# Reading the surface of a bacterial oxidoreductase through a small designed binder

The target is an SDR family NAD(P)-dependent oxidoreductase from *Neobacillus drentensis*; the sequence shown may be only one domain of it.

Target sequence: MAAKGFPGDVSSVESLQTAIIAVIKTYGKIDVLLYNAAAGRPSKPTSLSVDQLVEDFKISVAGALTSVKEVIPFMENGTILLTGGGLALQPYADYASLAIGKAGIRNLAFSLHQELSPKGIYVGTLTIKGFVQEGTYFSPENIANTFYSMYENQNETEIMFEER

The binder is a minibinder of 67 residues.

Starting design: MTDEQRKELEKQAKLLRKAMAKLAKKLAEELDPKVAVIVSPDGGRIKIIVVNNGEEGESFDDVFADV

All structures here are models, and every effect was computed from interface scores rather than tested at the bench.

## The site and the starting pose

The target offers two strands, Ala2 to Pro7 and Val32 to Tyr35, flanked by two helical surfaces. One includes Ala19, Ile20, Val23 and Tyr27; the other runs from Pro140 to Glu152. The binder lays its long first helix across the second surface, from Pro42 and Tyr95 to Tyr148 and Tyr151. Its strand 1 pairs with the target's Val32 to Asn36, and its strand 2 with the target's Ala2 to Phe6. A short second helix sits near Met1 and Ala3.

Each round applied a set of edits to the best design so far, which changed only when a set ranked higher.

## The long helix, from Gln12 to Lys26

Round 1 combined Q12A, G43A, R45N and I49L. The set was predicted to be tolerated, with no clear change, and the best design so far stayed in place. Binder Gln12 had packed on target Phe131 and Val132 and hydrogen-bonded to Val132's backbone; Ala12 only grazed both. The other three positions had little contact before or after. The lost hydrogen bond may have been worth little overall.

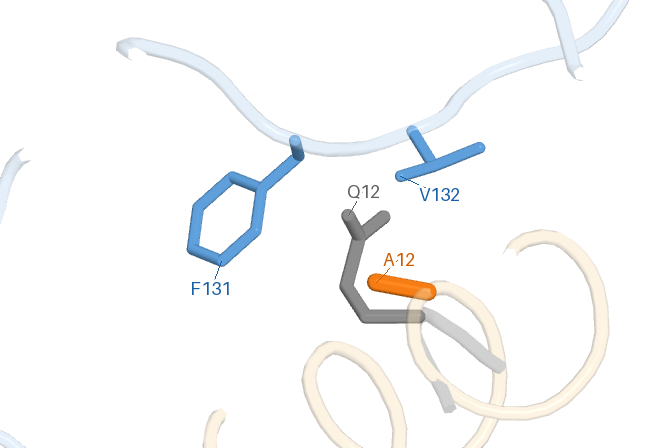
With the old side chain in gray, the new one in orange and the target in blue, Q12A is shown beside Phe131 and Val132. Each close-up shows one of several predicted models, with close polar atoms joined by dashes; the text goes by what most predictions agree on, which may be fewer bonds.

Round 2 paired L16R with K18D. Predicted binding was about level, so the pair was not carried forward. Leu16 had packed on target Thr83 and Val132; Arg16 instead hydrogen-bonded to Gly84's backbone, though near the like-charged Lys102. Lys18 had a salt bridge with target Glu134, which Asp18 replaced with two negative charges close together. The new hydrogen bond may have offset part of that cost.

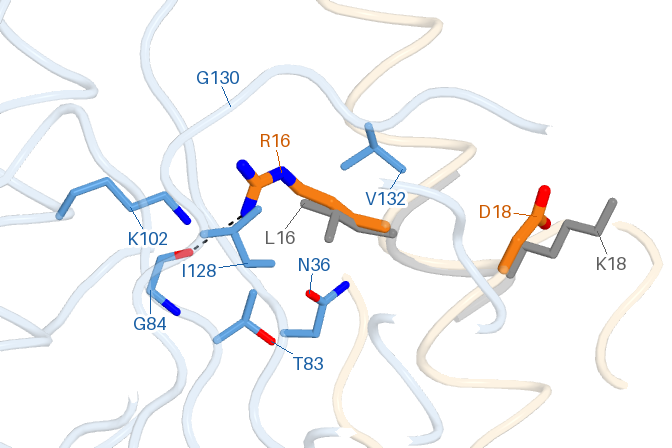
L16R and K18D are shown with target residues including Thr83, Gly84, Lys102 and Val132.

Round 3 brought M20L, K26R and E56N. The predicted effect was neutral, and the earlier design was kept. Leu20 held Met20's contacts with target Leu34 and Asn36 but lost Phe147. Arg26 still packed on Tyr148 and added a hydrogen bond to Asn145. Residue 56 hardly met the target either way. Leucine probably served because it is also nonpolar and similar in size.

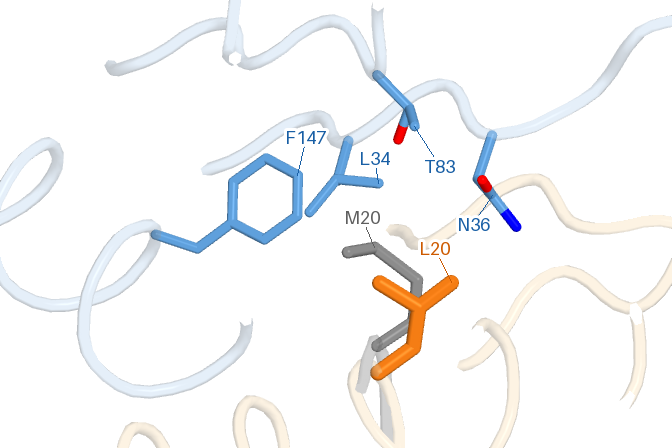
M20L is shown near target residues Leu34, Asn36, Thr83 and Phe147.

## Strand 2 and the helix above it

Round 4 tested M20L again, now with I48L and V51P. It ranked about even, and nothing was carried forward. Ile48 had paired through its backbone with target Phe6 and packed on Ala19 and Ile20; Leu48 lost that pairing but packed on Phe6 and Val23. Pro51 gave up Val51's packing on Met1. The fresh nonpolar contacts of Leu48 may have made up for the lost pairing.

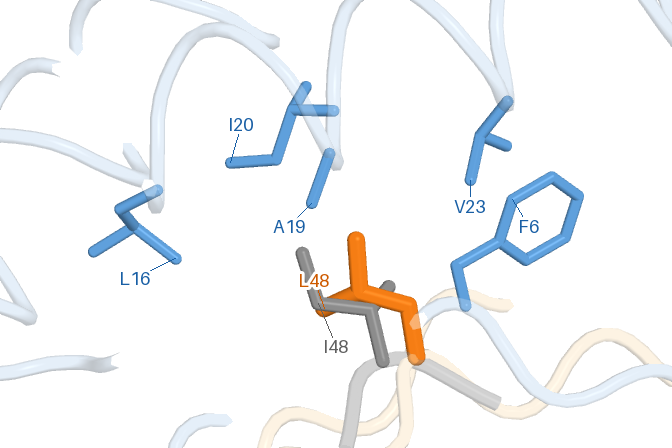
I48L is shown against target residues Phe6, Leu16, Ala19, Ile20 and Val23.

Round 5 joined L23P, I46F, I49M and V51A. Predicted binding was weaker, and the set was dropped. The whole pose shifted. Leu23 had packed on target Leu34, Ala144, Phe147 and Tyr148, whereas Pro23 met Pro140 and Ile143. Phe46 lost the backbone pairing with Gly8. Proline fits poorly inside a helix, a likely contributor, though no single edit was isolated.

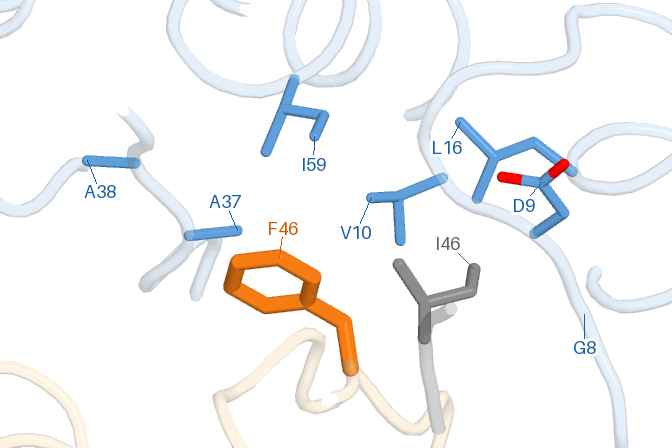
I46F is shown with target residues including Gly8, Asp9, Val10, Ala37 and Ile59.

Round 6 put L15H, A19L, K26R and I49N together. The combination was predicted to be strongly damaging, and the best design so far stood. His15 kept Leu15's contacts with target Val132 and Glu134 but lost Pro140. Leu19 kept Ala19's contacts with Pro140 and Ile143 and added Ala144. Arg26 still packed on Tyr148. Leucine's extra bulk at 19 may have crowded the helix, but the contacts alone do not explain so large a drop.

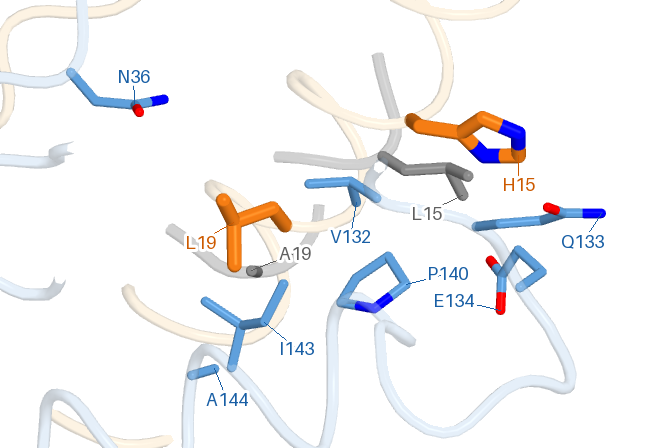
L15H and A19L are shown near target residues including Val132, Glu134, Pro140, Ile143 and Ala144.

Round 7 tried Q5L, L15I, L27K and V63Q. Predicted affinity fell sharply, and the edits were discarded. Before them, Gln5 hydrogen-bonded to target Asp94, Leu15 packed on Val132, Glu134 and Pro140, Leu27 on Leu34, Tyr148 and Tyr151, and Val63 on Ala3 and Lys4. Afterwards the model settled on no reliable placement, so new contacts cannot be read. Putting a charge at 27, among nonpolar and aromatic neighbors, is a plausible part of the cost.

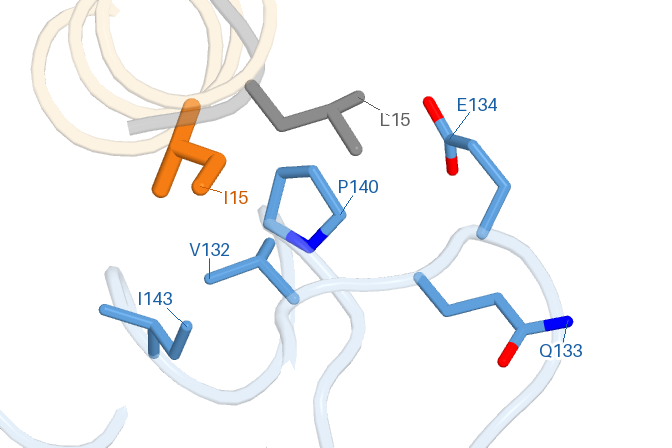
L15I is laid onto the earlier design's pose, with target residues Val132, Gln133, Glu134, Pro140 and Ile143.

## Position 26 and the neighboring helix turns

Round 8 made K26M and F60I. Predicted binding was stronger, and this pair became the best design so far. Lys26 had packed on target Tyr148; Met26 packed on both Tyr148 and Asn145. Ile60 touched Met1 and Ala3 only lightly, where Phe60 had packed on Met1. Methionine's flexible, uncharged chain may suit the tyrosine's ring, though the two edits were not separated.

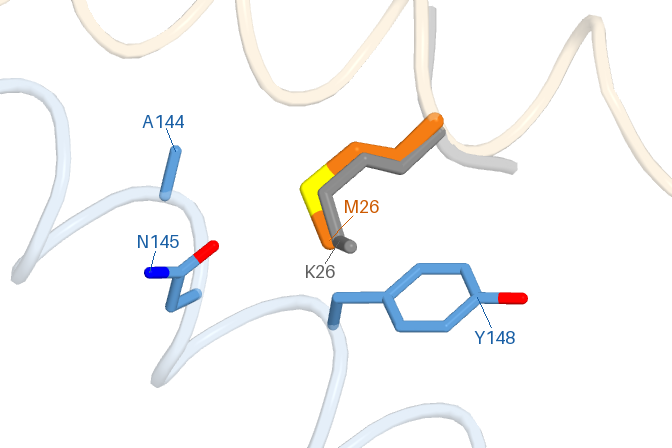
K26M is shown beside target residues Ala144, Asn145 and Tyr148.

Round 9 introduced L15F, L23V, R45F and V51R. The set ranked lower and was not kept. Phe15 held all of Leu15's contacts and added target Gln133, Val23 still packed on Phe147 and Tyr148, and Phe45 gained Phe6 and Pro7. Arg51, like Val51, had little contact. The contact changes do not account for the loss.

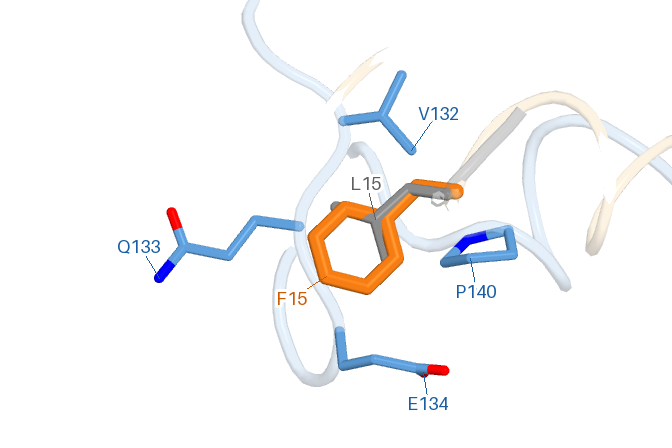
L15F is shown with target residues Val132, Gln133, Glu134 and Pro140.

Round 10 consisted of L9I, M20A and M26K. It was predicted to be tolerated, without gain, so the best design so far remained. Ile9 packed on target Pro42 and Tyr95 just as Leu9 had. Ala20 lost most of Met20's packing, while Lys26 kept Asn145 and Tyr148 and added a hydrogen bond to Asn145. That bond may have helped balance the smaller side chain at 20.

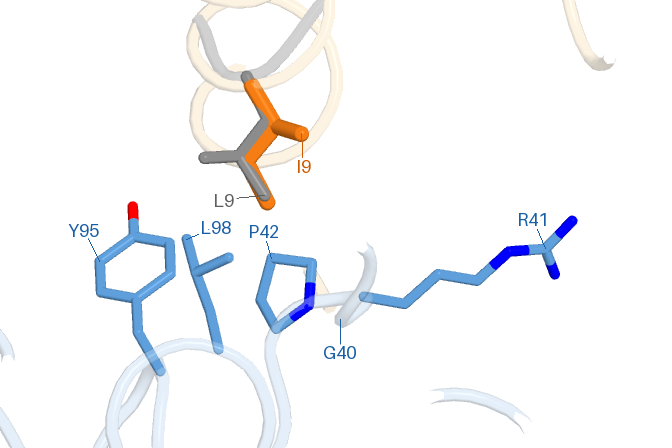
L9I is shown near target residues Gly40, Arg41, Pro42, Tyr95 and Leu98.

## Charged edges and strand cores

Round 11 assembled K18R, K47D, V50L and S59R. No meaningful change was predicted, and the design was left as it was. Arg18 preserved the salt bridge with target Glu134, as expected from its matching charge. Leu50 kept its backbone pairing with Lys4 and its packing on Phe6 and Tyr27, losing only Val23. Positions 47 and 59 made slight contact throughout.

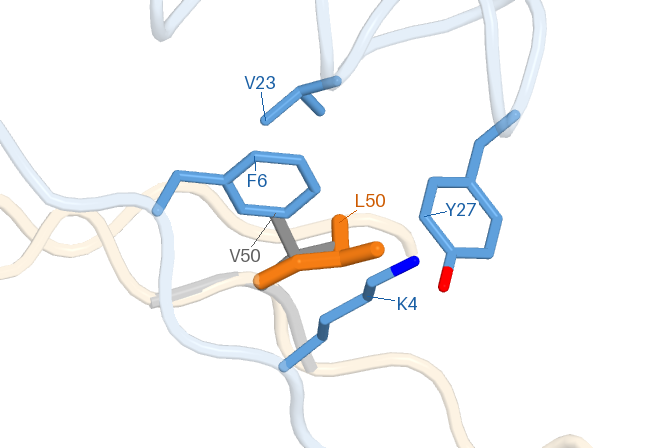
V50L is shown against target residues Lys4, Phe6, Val23 and Tyr27.

Round 12 coupled L23V with V37N. Predicted affinity fell, and neither edit was retained. Val23 kept target Phe147 and Tyr148 and gained Ala144. Val37 had packed on Ile30 and Leu33 and paired through its backbone with Val32 and Leu34; Asn37 held no steady contact. Asparagine's polar side chain probably suits this nonpolar stretch poorly.

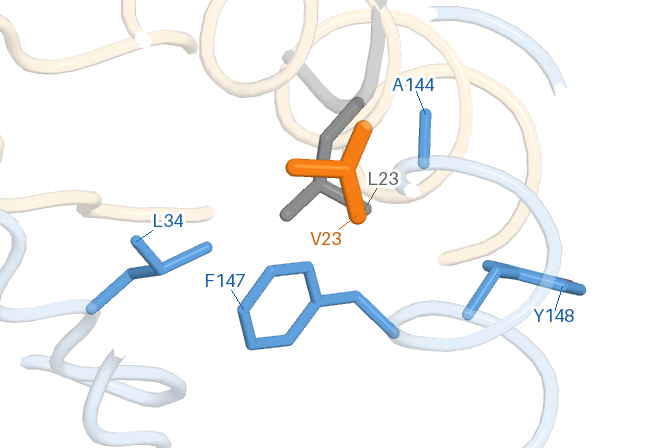
L23V is shown with target residues Leu34, Ala144, Phe147 and Tyr148.

Round 13 set L16I alongside E55R. The outcome was neutral, and the previous best was kept. Ile16 exchanged target Thr83 and Val132 for Asn36 and Ile143. Arg55 gained a hydrogen bond to Thr26's backbone and packed on Tyr27, where Glu55 had barely reached the target. One nonpolar side chain replacing another at 16 may explain the small effect there.

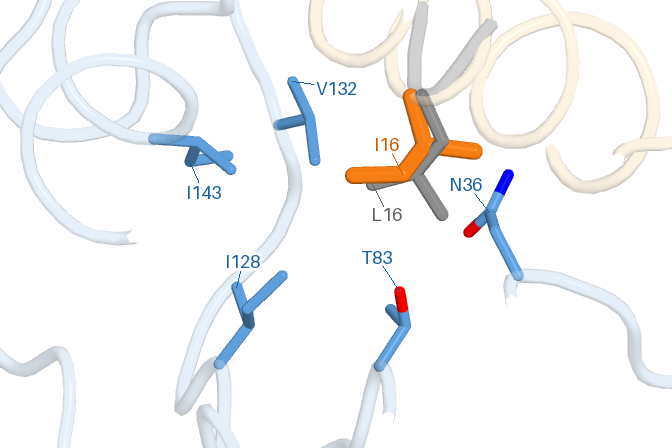
L16I is shown near target residues Asn36, Thr83, Ile128, Val132 and Ile143.

Round 14 grouped L9M, A19H, V37T and I38M. Its predicted effect was strongly negative, and the group was rejected. Met9 traded target Tyr95 for Arg41. His19 kept Pro140 and Ile143 and added Phe147; Thr37 lost its backbone pairing, while Met38 gained pairing and packing. Histidine's greater size at 19 may have strained the fit, but the mixed contacts leave the cause open.

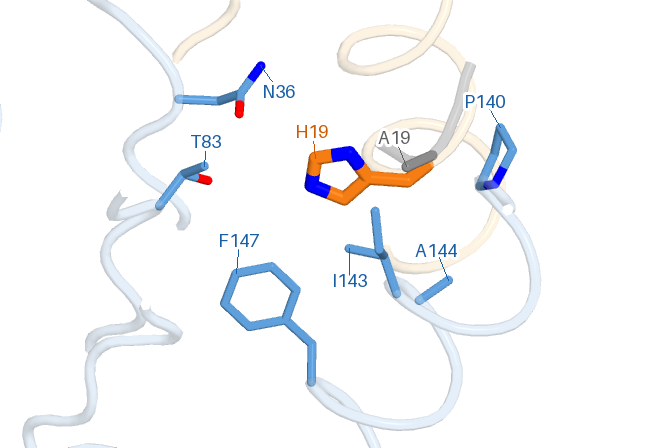
A19H is shown with target residues including Pro140, Ile143, Ala144 and Phe147.

## The turn between helix 1 and strand 1

Round 15 combined L31F, P33I and K34P. The trio was predicted to be advantageous and became the best design so far. Leu31 had no steady contact; Phe31 packed on target Tyr148 and Tyr151. Ile33 touched the target lightly, and Pro34 packed on Tyr27 where Lys34 had packed on Asp31. An aromatic side chain beside two tyrosines is a reasonable source of gain, though the trio was not dissected.

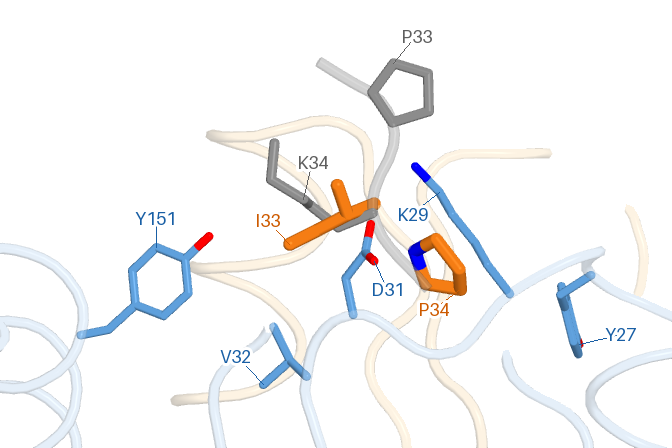
K34P and P33I are shown near target residues Tyr27, Lys29, Asp31, Val32 and Tyr151.

Round 16 tested A19K with M26L. Predicted binding was far weaker, and the pair was set aside. Lys19 kept target Pro140 but lost Ile143, while Leu26 still packed on Tyr148. A long, charged side chain in alanine's place is the likelier problem, yet the pair leaves that unproven.

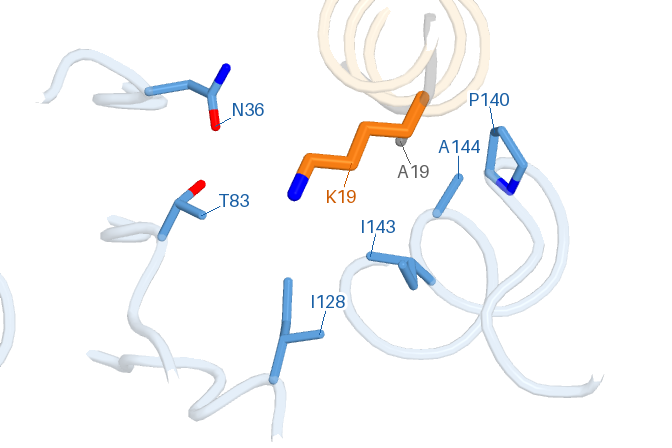
A19K is shown against target residues including Pro140, Ile143 and Ala144.

## Strand 2 at Phe6, and the strand ends

Round 17 united E30K, I38V, K47F and N52D. The set ranked higher and was carried forward as the best design so far. Lys47 had only brushed the target; Phe47 paired through its backbone with target Phe6 and packed on Phe6, Pro7, Val10, Leu16 and Ala19, among others. Val38 and Asp52 kept their backbone pairing, though Asp52 lost a side-chain hydrogen bond to Ala2's backbone. Residue 30 had little contact. Phe47's large nonpolar surface may have driven the gain, but it was not tested alone.

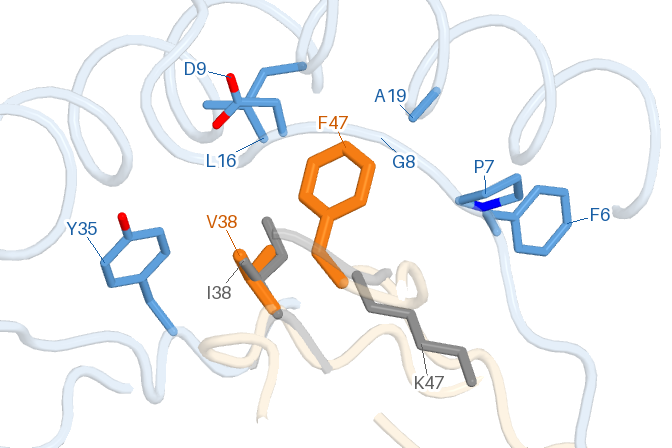
I38V and K47F are shown with target residues including Phe6, Pro7, Leu16, Ala19 and Tyr35.

Round 18 collected L16M, K22P, E55A and E56L. Predicted binding was weaker, and the set was left out. Met16 kept target Val132 and picked up Asn36, Ile128 and Ile143. Pro22 lost Pro140 and Glu141, and Leu56 lost Glu56's salt bridge with Lys4. Residue 55 mattered little in contact terms. Losing that opposite-charge pair may have contributed.

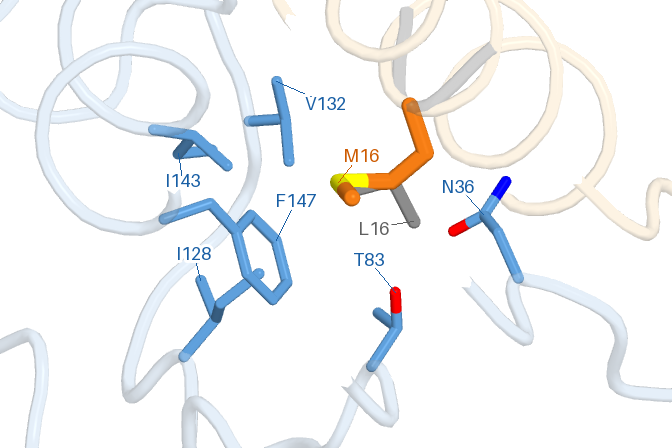
L16M is shown near target residues including Asn36, Thr83, Ile128, Val132 and Ile143.

Round 19 applied P34D, V37I, V38G and E58F. The combination was predicted to be highly damaging and was not adopted. Asp34 gained a salt bridge with target Lys29 but lost Tyr27. Ile37 moved from Leu34 to Val23, and Gly38 lost the pairing with Leu34 and Asn36 as well as packing on Tyr35. Phe58 kept its pairing with Ala3. Glycine's lack of a side chain and its flexibility probably hurt strand 1.

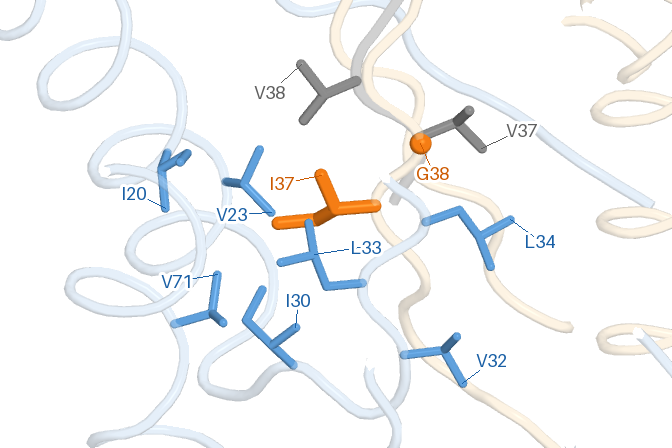
V38G and V37I are shown with target residues including Ile20, Val23, Val32, Leu33 and Leu34.

## The overall best design

The design from round 17 finished as the overall best, predicted to bind far more strongly than the start. It carries K26M, F60I, L31F, P33I, K34P, E30K, I38V, K47F and N52D.

Final design: MTDEQRKELEKQAKLLRKAMAKLAKMLAEKFDIPVAVVVSPDGGRIFIIVVDNGEEGESIDDVFADV

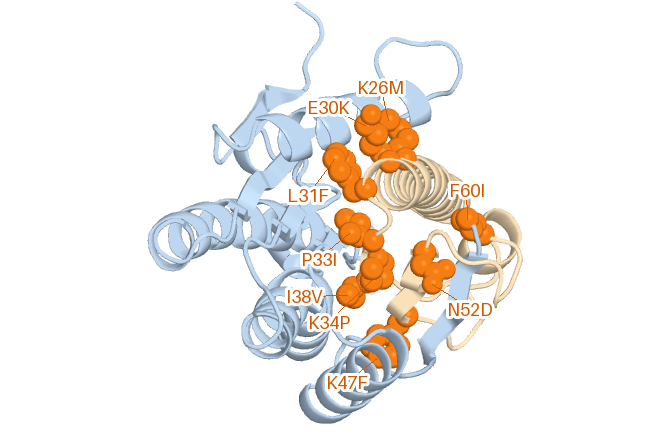
The whole final complex is shown with the target in pale blue, the binder in pale orange and the side chains that differ from the start as orange spheres.

## What this target wants from a binder

The predictions favor a nonpolar helix face against the target's 140 to 151 region. Leu15, Leu23 and Leu27 carry much of it, and every set that changed them ranked lower, though always with other edits present. Ala19 looks best kept small: leucine, histidine and lysine there all came in strongly damaging sets. Positions 16 and 20 appear more forgiving, and Met26 and Phe31 fit well near Tyr148.

Both strands favor keeping their backbone pairing. Val37 and Val38 suit strand 1, where asparagine or threonine at 37 and glycine at 38 appeared in losing sets. On strand 2, a broad aromatic at 47 is favored over the target's Phe6, Leu16 and Ala19.

Charge belongs at the edges: Glu56 can pair with target Lys4, and Lys18 or Arg18 with Glu134, although losing the latter was tolerated once. Prolines within the long helix are best avoided, as both sets containing one ranked lower. Since most edits came in groups, single changes at 19, 31 and 47 would be the most informative next tests.